User: What chemical problem does this site on the ribonuclease P protein component from Cytophagales pose for a 68-residue minibinder?

Target: MGTFTEHSAEEQPLSYRFPKEERLRSKKLIEQLFREGSSFNSYPLRFVALQVPGSAELPVQVLVSVSKRSFKKAVDRNRIKRQMREAYRLHKHTLSKANPEGGTWCIGILYIGKEKSPFNVISKKLNLGLERLLTK

Starting binder: QDDDEGFDQKTQNDMVFLMMMADLPDQYMEDGGGSKEEMKAFIREMVAGAPSEVDELVEEALESVDNV

Co-folded model of the target and the binder:
């Protein structure tokens, strides 16, 4: 039994996409996440995360959201969600290296800031949140 | 945990859940997540027993489901 990730015919290049399979959509997994997950802030972001062992799913499933209390207009929330997804795509492989034995990270990320943030701030704070999952 | 917001961990998670459901019910329902009534029941069940401080968040989440 070799490792599954790197030993077909050739090592594949890392994908920076955010495909539908990495989007957290299962009602059962969402229930587990919010009942059993740990939450913490990386302001302007709040994370809730849970690692579900023994899953045949992709190593990470993510849900991003923006507080309606802070941003009433859908266009503003969608712009911020786009920035959060872009930041996730840039940093997602940090989690791949931390999950060598399988299982799935289920992660919810909520933007709780009261003002829009520059992309570099969102990107930095999102990566710090992911790194915190790895170090406990 | 308790030192974050003055609420226990379950209540903190319920608040995040409700804020996310207020924004994303269409994403959740898109892949056969069921009817609006099923989604509202899911939300109510998830936060059953939460303190009254979350009642406004519950109303906002349920309203967002109705508007999908």
């Amino acid at each position: 039994m070799g490792t599954f990730t790197e030993h077909s015919a050739e090592e594949q290049p890392l994908s920076y996409r955010f495909p539908k399979e990495e989007r957290l959509r299962s009602k059962k997994l969402i229930e587990q996440l919010f009942r059993e997950g740990s939450s913490f802030n990386s302001y302007p972001l709040r994370f809730v995360a849970l690692q579900v062992p023994g899953s045949a799913e992709l190593p990470v499933q993510v849900l991003v959201s923006v507080s309606k209390r802070s941003f009433k207009k859908a266009v503003d929330r969608n712009r911020i969600k786009r920035q959060m997804r872009e930041a996730y795509r840039l940093h997602k492989h940090t989690l791949s290296k931390a999950n060598p034995e399988g299982g799935t990270w289920c992660i919810g990320i909520l933007y709780i800031g009261k003002e829009k943030s520059p992309f570099n701030v969102i990107s930095k704070k999102l990566n710090l949140g992911l790194e915190r999952l790895l170090t406990k | 945990q308790d030192d974050d917001e003055g609420f226990d961990q379950k209540t903190q998670n319920d608040m995040v859940f409700l804020m996310m459901m207020a924004d994303l019910p269409d994403q959740y329902m898109e892949d056969g997540g069921g009817s609006k009534e099923e989604m509202k029941a899911f939300i109510r069940e998830m936060v059953a027993g939460a303190p009254s401080e979350v009642d406004e968040l519950v109303e906002e989440a349920l309203e967002s489901v109705d508007n999908v």

Advisor: The site combines exposed hydrophobic side chains, on a helix and neighbouring strands, with many lysines and arginines. A binder has to cover the greasy surface while accommodating charged and polar groups that are costly to strip of water. All structures and binding outcomes here come from computation, not from measurement.

User: What does Phe42Trp do in the binder's second helix?

Advisor: Computed binding goes up. Phenylalanine rests against target Lys27 and Ile30. Tryptophan keeps those contacts and also reaches target Glu31, to which it hydrogen-bonds. The larger ring and its NH donor probably outweigh the loss of a hydrogen bond from the backbone of binder Glu45 to target Arg35. This mutant becomes the working design, the basis for comparison until another improves on it.

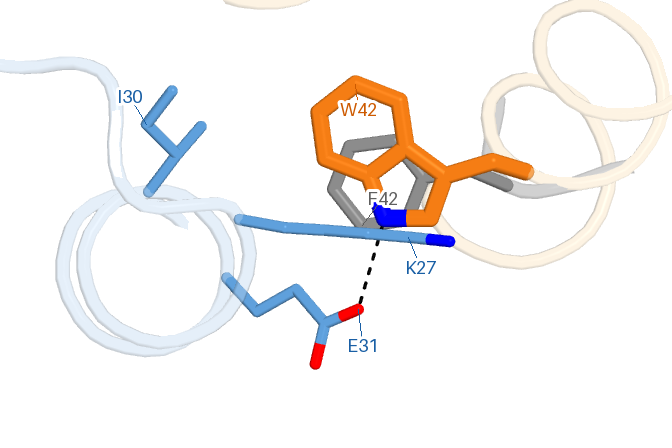
Phe42Trp, with the old side chain in gray, the new one in orange, and target Lys27, Ile30 and Glu31 in blue. Each close-up shows one of several predicted models, with close polar atoms joined by dashes; a bond that most other predictions lack is treated as absent in the text.

User: And Gly34Met, in the loop after the first helix?

Advisor: It is predicted to be beneficial. Glycine has no lasting contact with the target, whereas methionine lies against target Lys27. Lysine has a hydrocarbon stretch beneath its charge, which plausibly suits a flexible nonpolar neighbour. The mutation is kept.

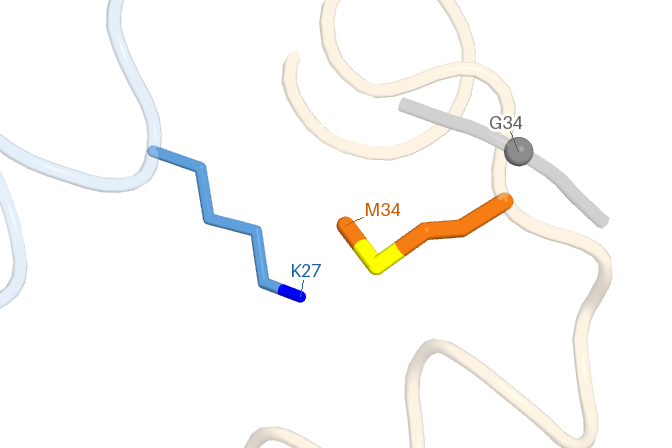
Gly34Met beside target Lys27.

User: What about Phe17Gln with Leu24Met, both in the first helix?

Advisor: The modelled interface deteriorates. Glutamine still meets target Phe34, as phenylalanine does. Leucine only grazes target Val64 and Lys81, while methionine settles against Leu63 and Ser65. However, binder Met20 loses target Phe34, and binder Met46 loses target Glu31 and Arg35. Putting a polar amide on a hydrophobic patch may be the cost, but neither mutation is tested alone. Both are dropped.

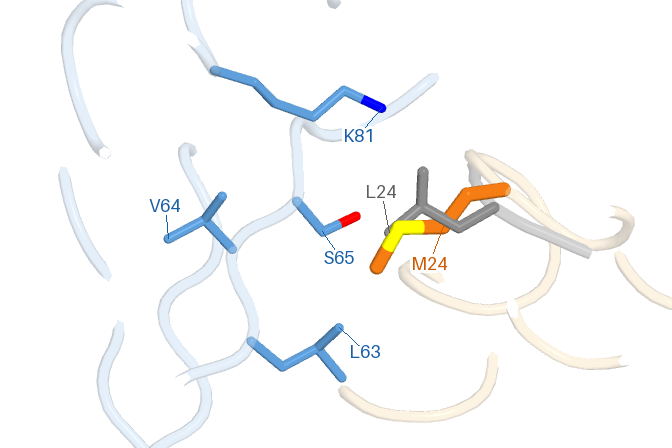
Leu24Met with target Leu63, Val64, Ser65 and Lys81.

User: How does Trp42Lys fare?

Advisor: This mutant is less likely to bind, by the model. Lysine forms a salt bridge with target Glu31 but gives up tryptophan's contacts with Lys27 and Ile30, and binder Tyr28 loses target Leu63. Since phenylalanine and tryptophan both cover target Lys27 and Ile30, a broad ring seems to matter more here than charge pairing. Tryptophan stays.

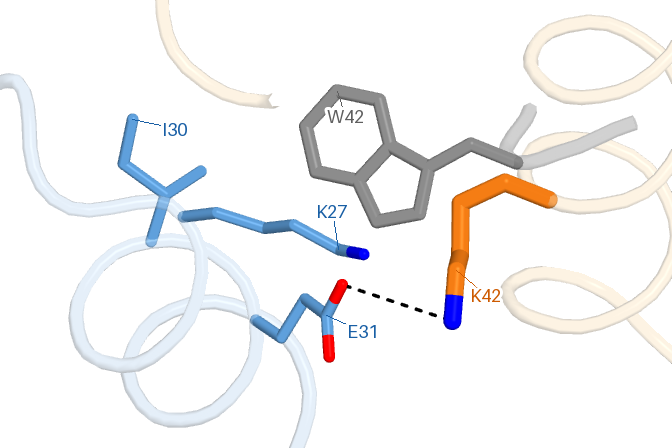
Trp42Lys with target Lys27, Ile30 and Glu31.

User: What happens with Gln1Leu, at the binder's N terminus?

Advisor: It is predicted to be neutral. Glutamine brushes target Arg132 and Lys136, while leucine lies against target Arg46 and hydrogen-bonds through its backbone to Asn41. Chain ends are often mobile, which may be why these contacts bring no clear gain. The working design is unchanged.

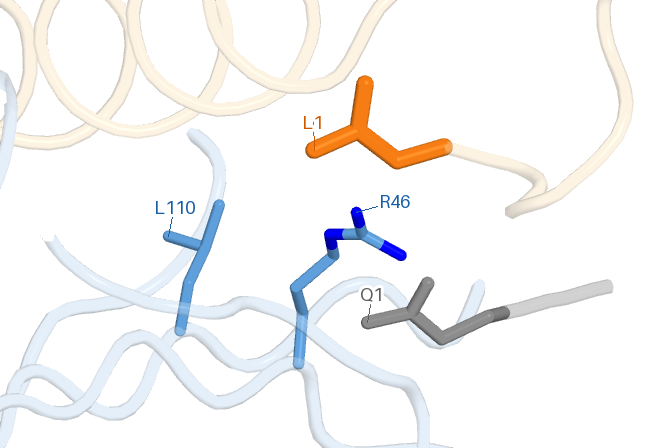
Gln1Leu with target Arg46 and Leu110, the old binder superimposed on the new pose.

User: And Asp4Phe together with Asp26Glu?

Advisor: The modelled interface improves. In the binder's N-terminal loop, Asp4 has no stable partner, but phenylalanine sits against target Arg46 and Ile112. An aromatic ring suits both arginine's flat cationic group and an aliphatic side chain. Position 26, in the first helix, makes no sustained target contact with either acid. The ring is thus the likelier contributor, though the pair cannot prove it. Both are carried forward.

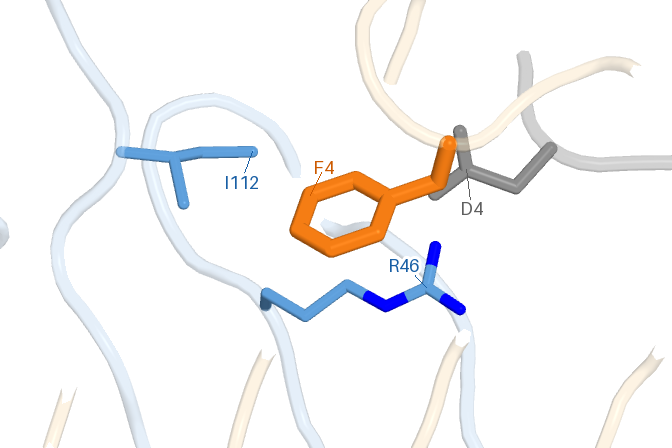
Asp4Phe with target Arg46 and Ile112.

User: What of Asp23Met in the first helix, with Ser64Trp in the third?

Advisor: Computed binding goes down sharply. Binder Asp23 hydrogen-bonds to target Ser65 and the Val66 backbone, and forms salt bridges with Arg77 and Lys81. Its own backbone also bonds to Arg77. Methionine merely leans on Ser65 and Lys81. At binder position 64, tryptophan touches target Lys68 but loses serine's hydrogen bond to it.

Elsewhere, binder Ala22 gains contact with target Lys68, and binder Gln27 and Tyr28 engage target Arg25 as binder Asp31 stops resting on it. Dismantling the aspartate's polar network is the most plausible cause, although the tryptophan may share the blame. Neither is kept.

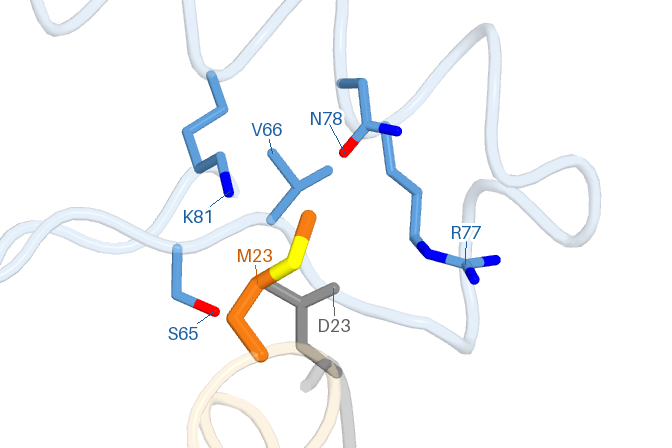
Asp23Met among target Ser65, Val66, Arg77, Asn78 and Lys81.

User: How about Asn13Tyr, in the first helix?

Advisor: It is predicted to be strongly deleterious. Asparagine hydrogen-bonds to target Ser39 and the backbone of Phe34 and Gly37. Tyrosine spreads across these residues and Ser38, but retains only the bond to Gly37. Binder Gln9 also loses its bond to target Ser39, and binder Met46 loses target Arg35. The compact amide apparently fits this polar spot in a way a bulky ring cannot, so asparagine stays.

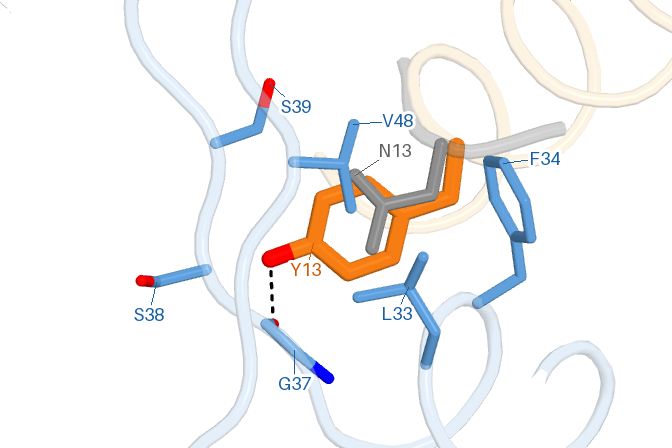
Asn13Tyr with target Leu33, Phe34, Gly37, Ser38, Ser39 and Val48.

User: What does Met34Leu do in the binder's loop?

Advisor: Computed binding holds about level. Leucine contacts target Lys27 as methionine does, suggesting that either nonpolar side chain supplies what glycine lacks. The working design retains methionine.

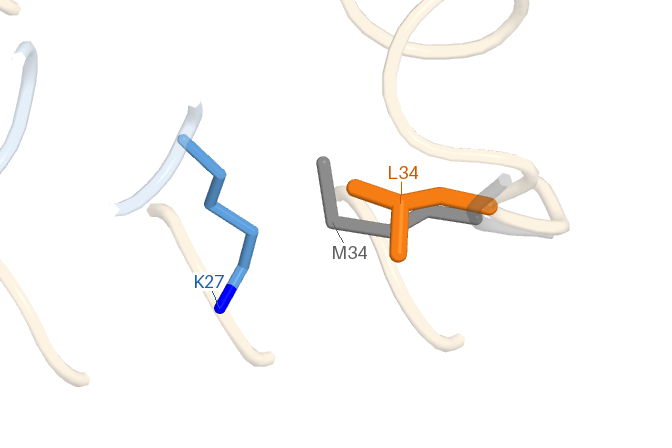
Met34Leu beside target Lys27.

User: And Tyr28Ile with Gly32Leu, toward the end of the first helix?

Advisor: By the model, this mutant is more likely to bind. Tyrosine touches target Ile30, whereas isoleucine meets Leu63. Leucine reaches target Arg25 and Lys27, where glycine offers no regular contact. Binder Leu24 gains target Ser65, and binder Asp31 gains a salt bridge with target Arg23. In exchange, binder Met20 loses target Phe34 and Leu63, and binder Met46 loses target Arg35.

Added nonpolar coverage may help, as may leucine's greater preference for helices, but the credit cannot be divided. Both mutations join the working design.

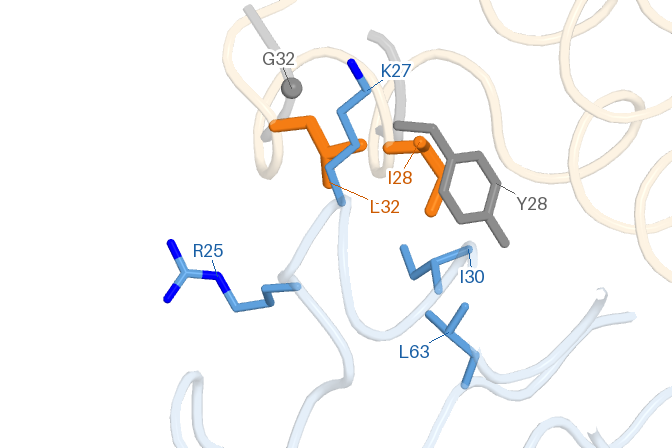
Tyr28Ile and Gly32Leu with target Arg25, Lys27, Ile30 and Leu63.

User: What about Val16Ile in the first helix, plus Leu57Tyr in the third?

Advisor: Together they are predicted to be neutral. Isoleucine keeps valine's contacts with target Phe34, Arg46 and Val48, but not Leu110. Tyrosine lies along target Arg69, like leucine, and adds a hydrogen bond to it. Binder Glu60 also settles against that arginine, while binder Asp3 loses its salt bridge to target Lys114. Gains and losses may cancel, and the pair is left out.

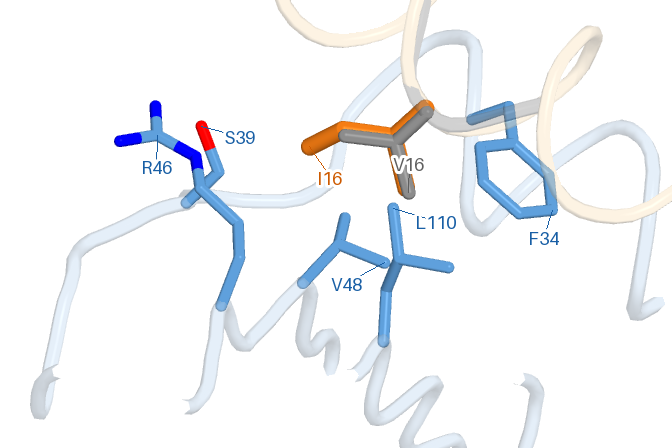
Val16Ile with target Phe34, Ser39, Arg46, Val48 and Leu110.

User: How does Ser52Glu fare, in the third helix?

Advisor: The modelled interface is about as good as before. Neither residue engages the target consistently, so the new charge probably faces water. The bridge from binder Asp3 to target Lys114 disappears without evident cost. Serine remains.

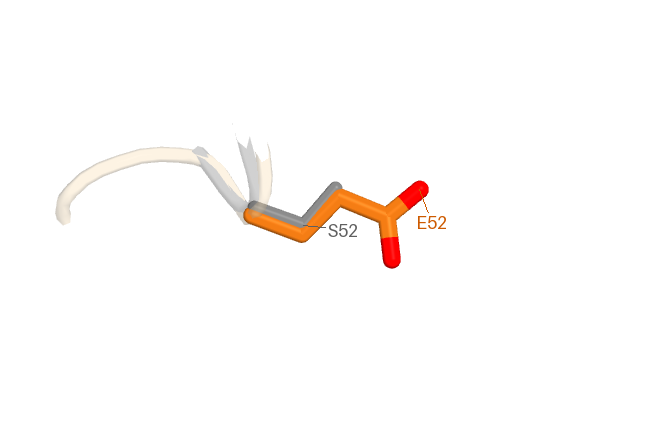
Ser52Glu, with no target residue near enough to be drawn.

User: And Met20Ile in the first helix, with Met46His in the second?

Advisor: Computed binding is essentially unchanged. Binder Met20 spans target Ser65, Gly108, Ile109 and Leu110. The shorter, branched isoleucine keeps only Ser65 but picks up target Phe34. Histidine preserves the contact of binder Met46 with target Glu31. Binder Phe17 gains target Ile30, while binder Ile28 loses target Leu63. This looks like packing redistributed with no net benefit, and both methionines stay.

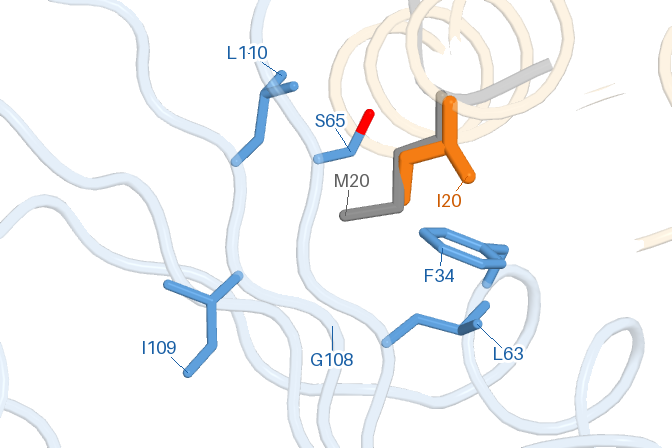
Met20Ile with target Phe34, Leu63, Ser65, Gly108, Ile109 and Leu110.

User: What follows from Ala22Gln in the first helix and Glu56Gly in the third?

Advisor: The model finds this mutant about as likely to bind. Glutamine rests on target Lys68, which alanine only skims, while glycine forfeits glutamate's salt bridge to target Arg69. Either the effects offset each other or neither matters much. Neither mutation is adopted.

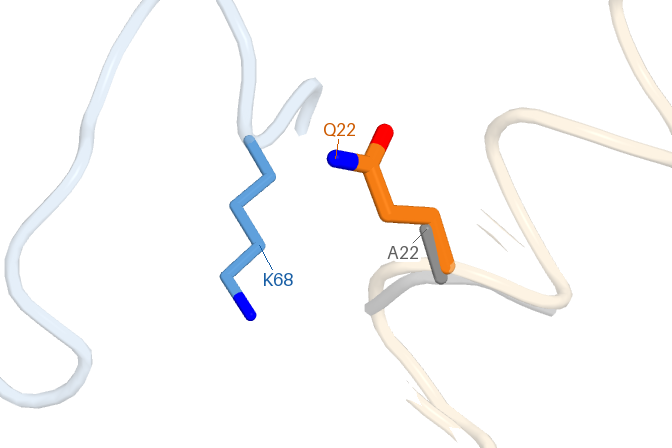
Ala22Gln beside target Lys68.

User: What about Asp2Thr, in the N-terminal loop?

Advisor: The prediction is neutral. Threonine loses aspartate's hydrogen bond to target Asn41 and finds no stable replacement, and binder Asp3 lets go of target Lys114. These polar contacts near the chain end appear to contribute little. The working design keeps aspartate.

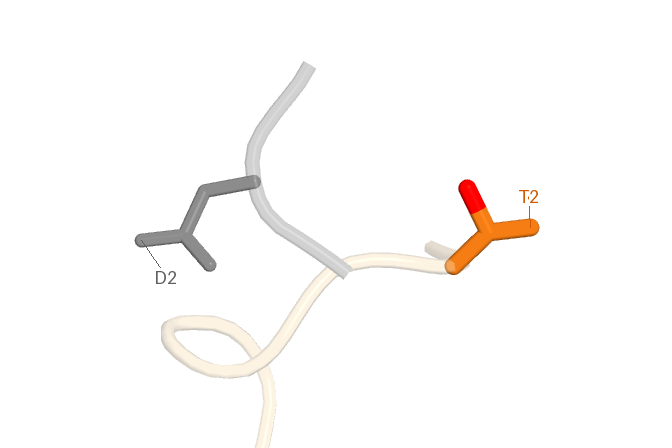
Asp2Thr, with the old binder superimposed on the new pose and no target residue near enough to be drawn.

User: And Glu56Trp with Glu60Leu, in the third helix?

Advisor: Computed binding hardly moves. Both glutamates give up salt bridges to target Arg69. Tryptophan lies against that arginine instead, and the new leucine meets target Lys68. Binder Leu57 loses the arginine, while binder Asp3 forms a salt bridge with it. The new contacts may compensate, or exposed salt bridges may be worth little here. The pair is not carried forward.

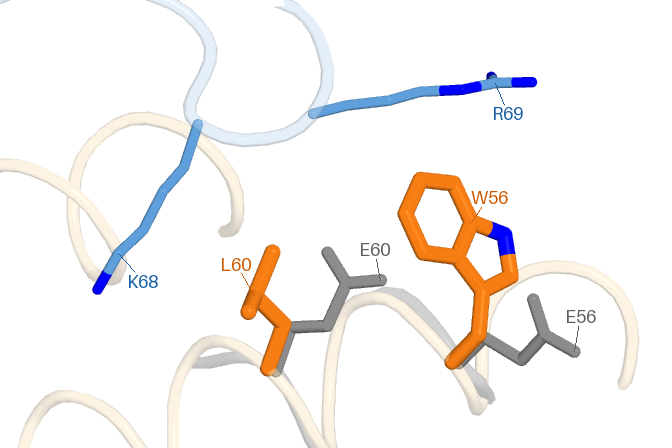
Glu56Trp and Glu60Leu with target Lys68 and Arg69.

User: Which design comes out best overall?

Advisor: It is the working design carrying Asp4Phe, Asp26Glu, Tyr28Ile, Gly32Leu, Gly34Met and Phe42Trp. By the model, it is far more likely to bind than the starting binder, and its interface is predicted with confidence.

Its sequence: QDDFEGFDQKTQNDMVFLMMMADLPEQIMEDLGMSKEEMKAWIREMVAGAPSEVDELVEEALESVDNV

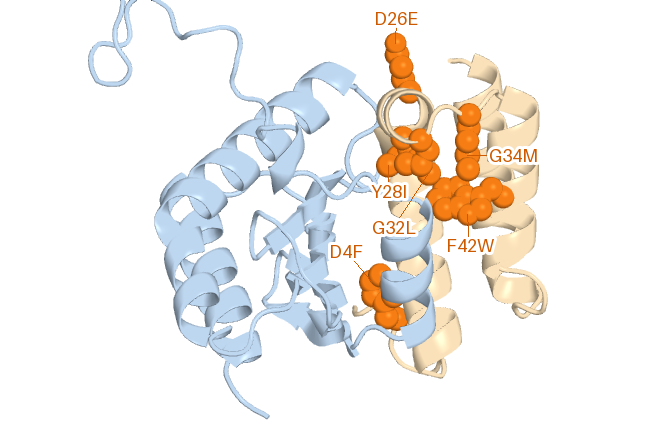
The whole final complex, with the target in pale blue, the binder in pale orange and the side chains that differ from the start as orange spheres.

User: So what does this target want from a binder?

Advisor: The predictions favor a first helix that combines compact polar residues with a hydrophobic face. Binder Asn13 supplies an amide for the target backbone and Ser39, and binder Asp23 supplies a carboxylate for target Ser65, Arg77 and Lys81. Around them, binder Val16, Phe17, Met19, Met20, Leu24 and Ile28 cover the surface that includes target Phe34, Val48, Leu63 and Leu110.

At the edges, they favor a large aromatic with a hydrogen-bond donor at binder position 42, and methionine or leucine at 34. Binder Phe4 and Leu32 fit the same pattern of nonpolar groups lying along target arginines and lysines, though each is tested only in a pair.

The predictions argue against a bulky ring at binder position 13, lysine at 42, and the pairs Asp23Met with Ser64Trp and Phe17Gln with Leu24Met. The acids at binder positions 2, 56 and 60 look replaceable. Even on this positively charged site, the model favors preserving the central hydrogen bonds and extending nonpolar coverage around them.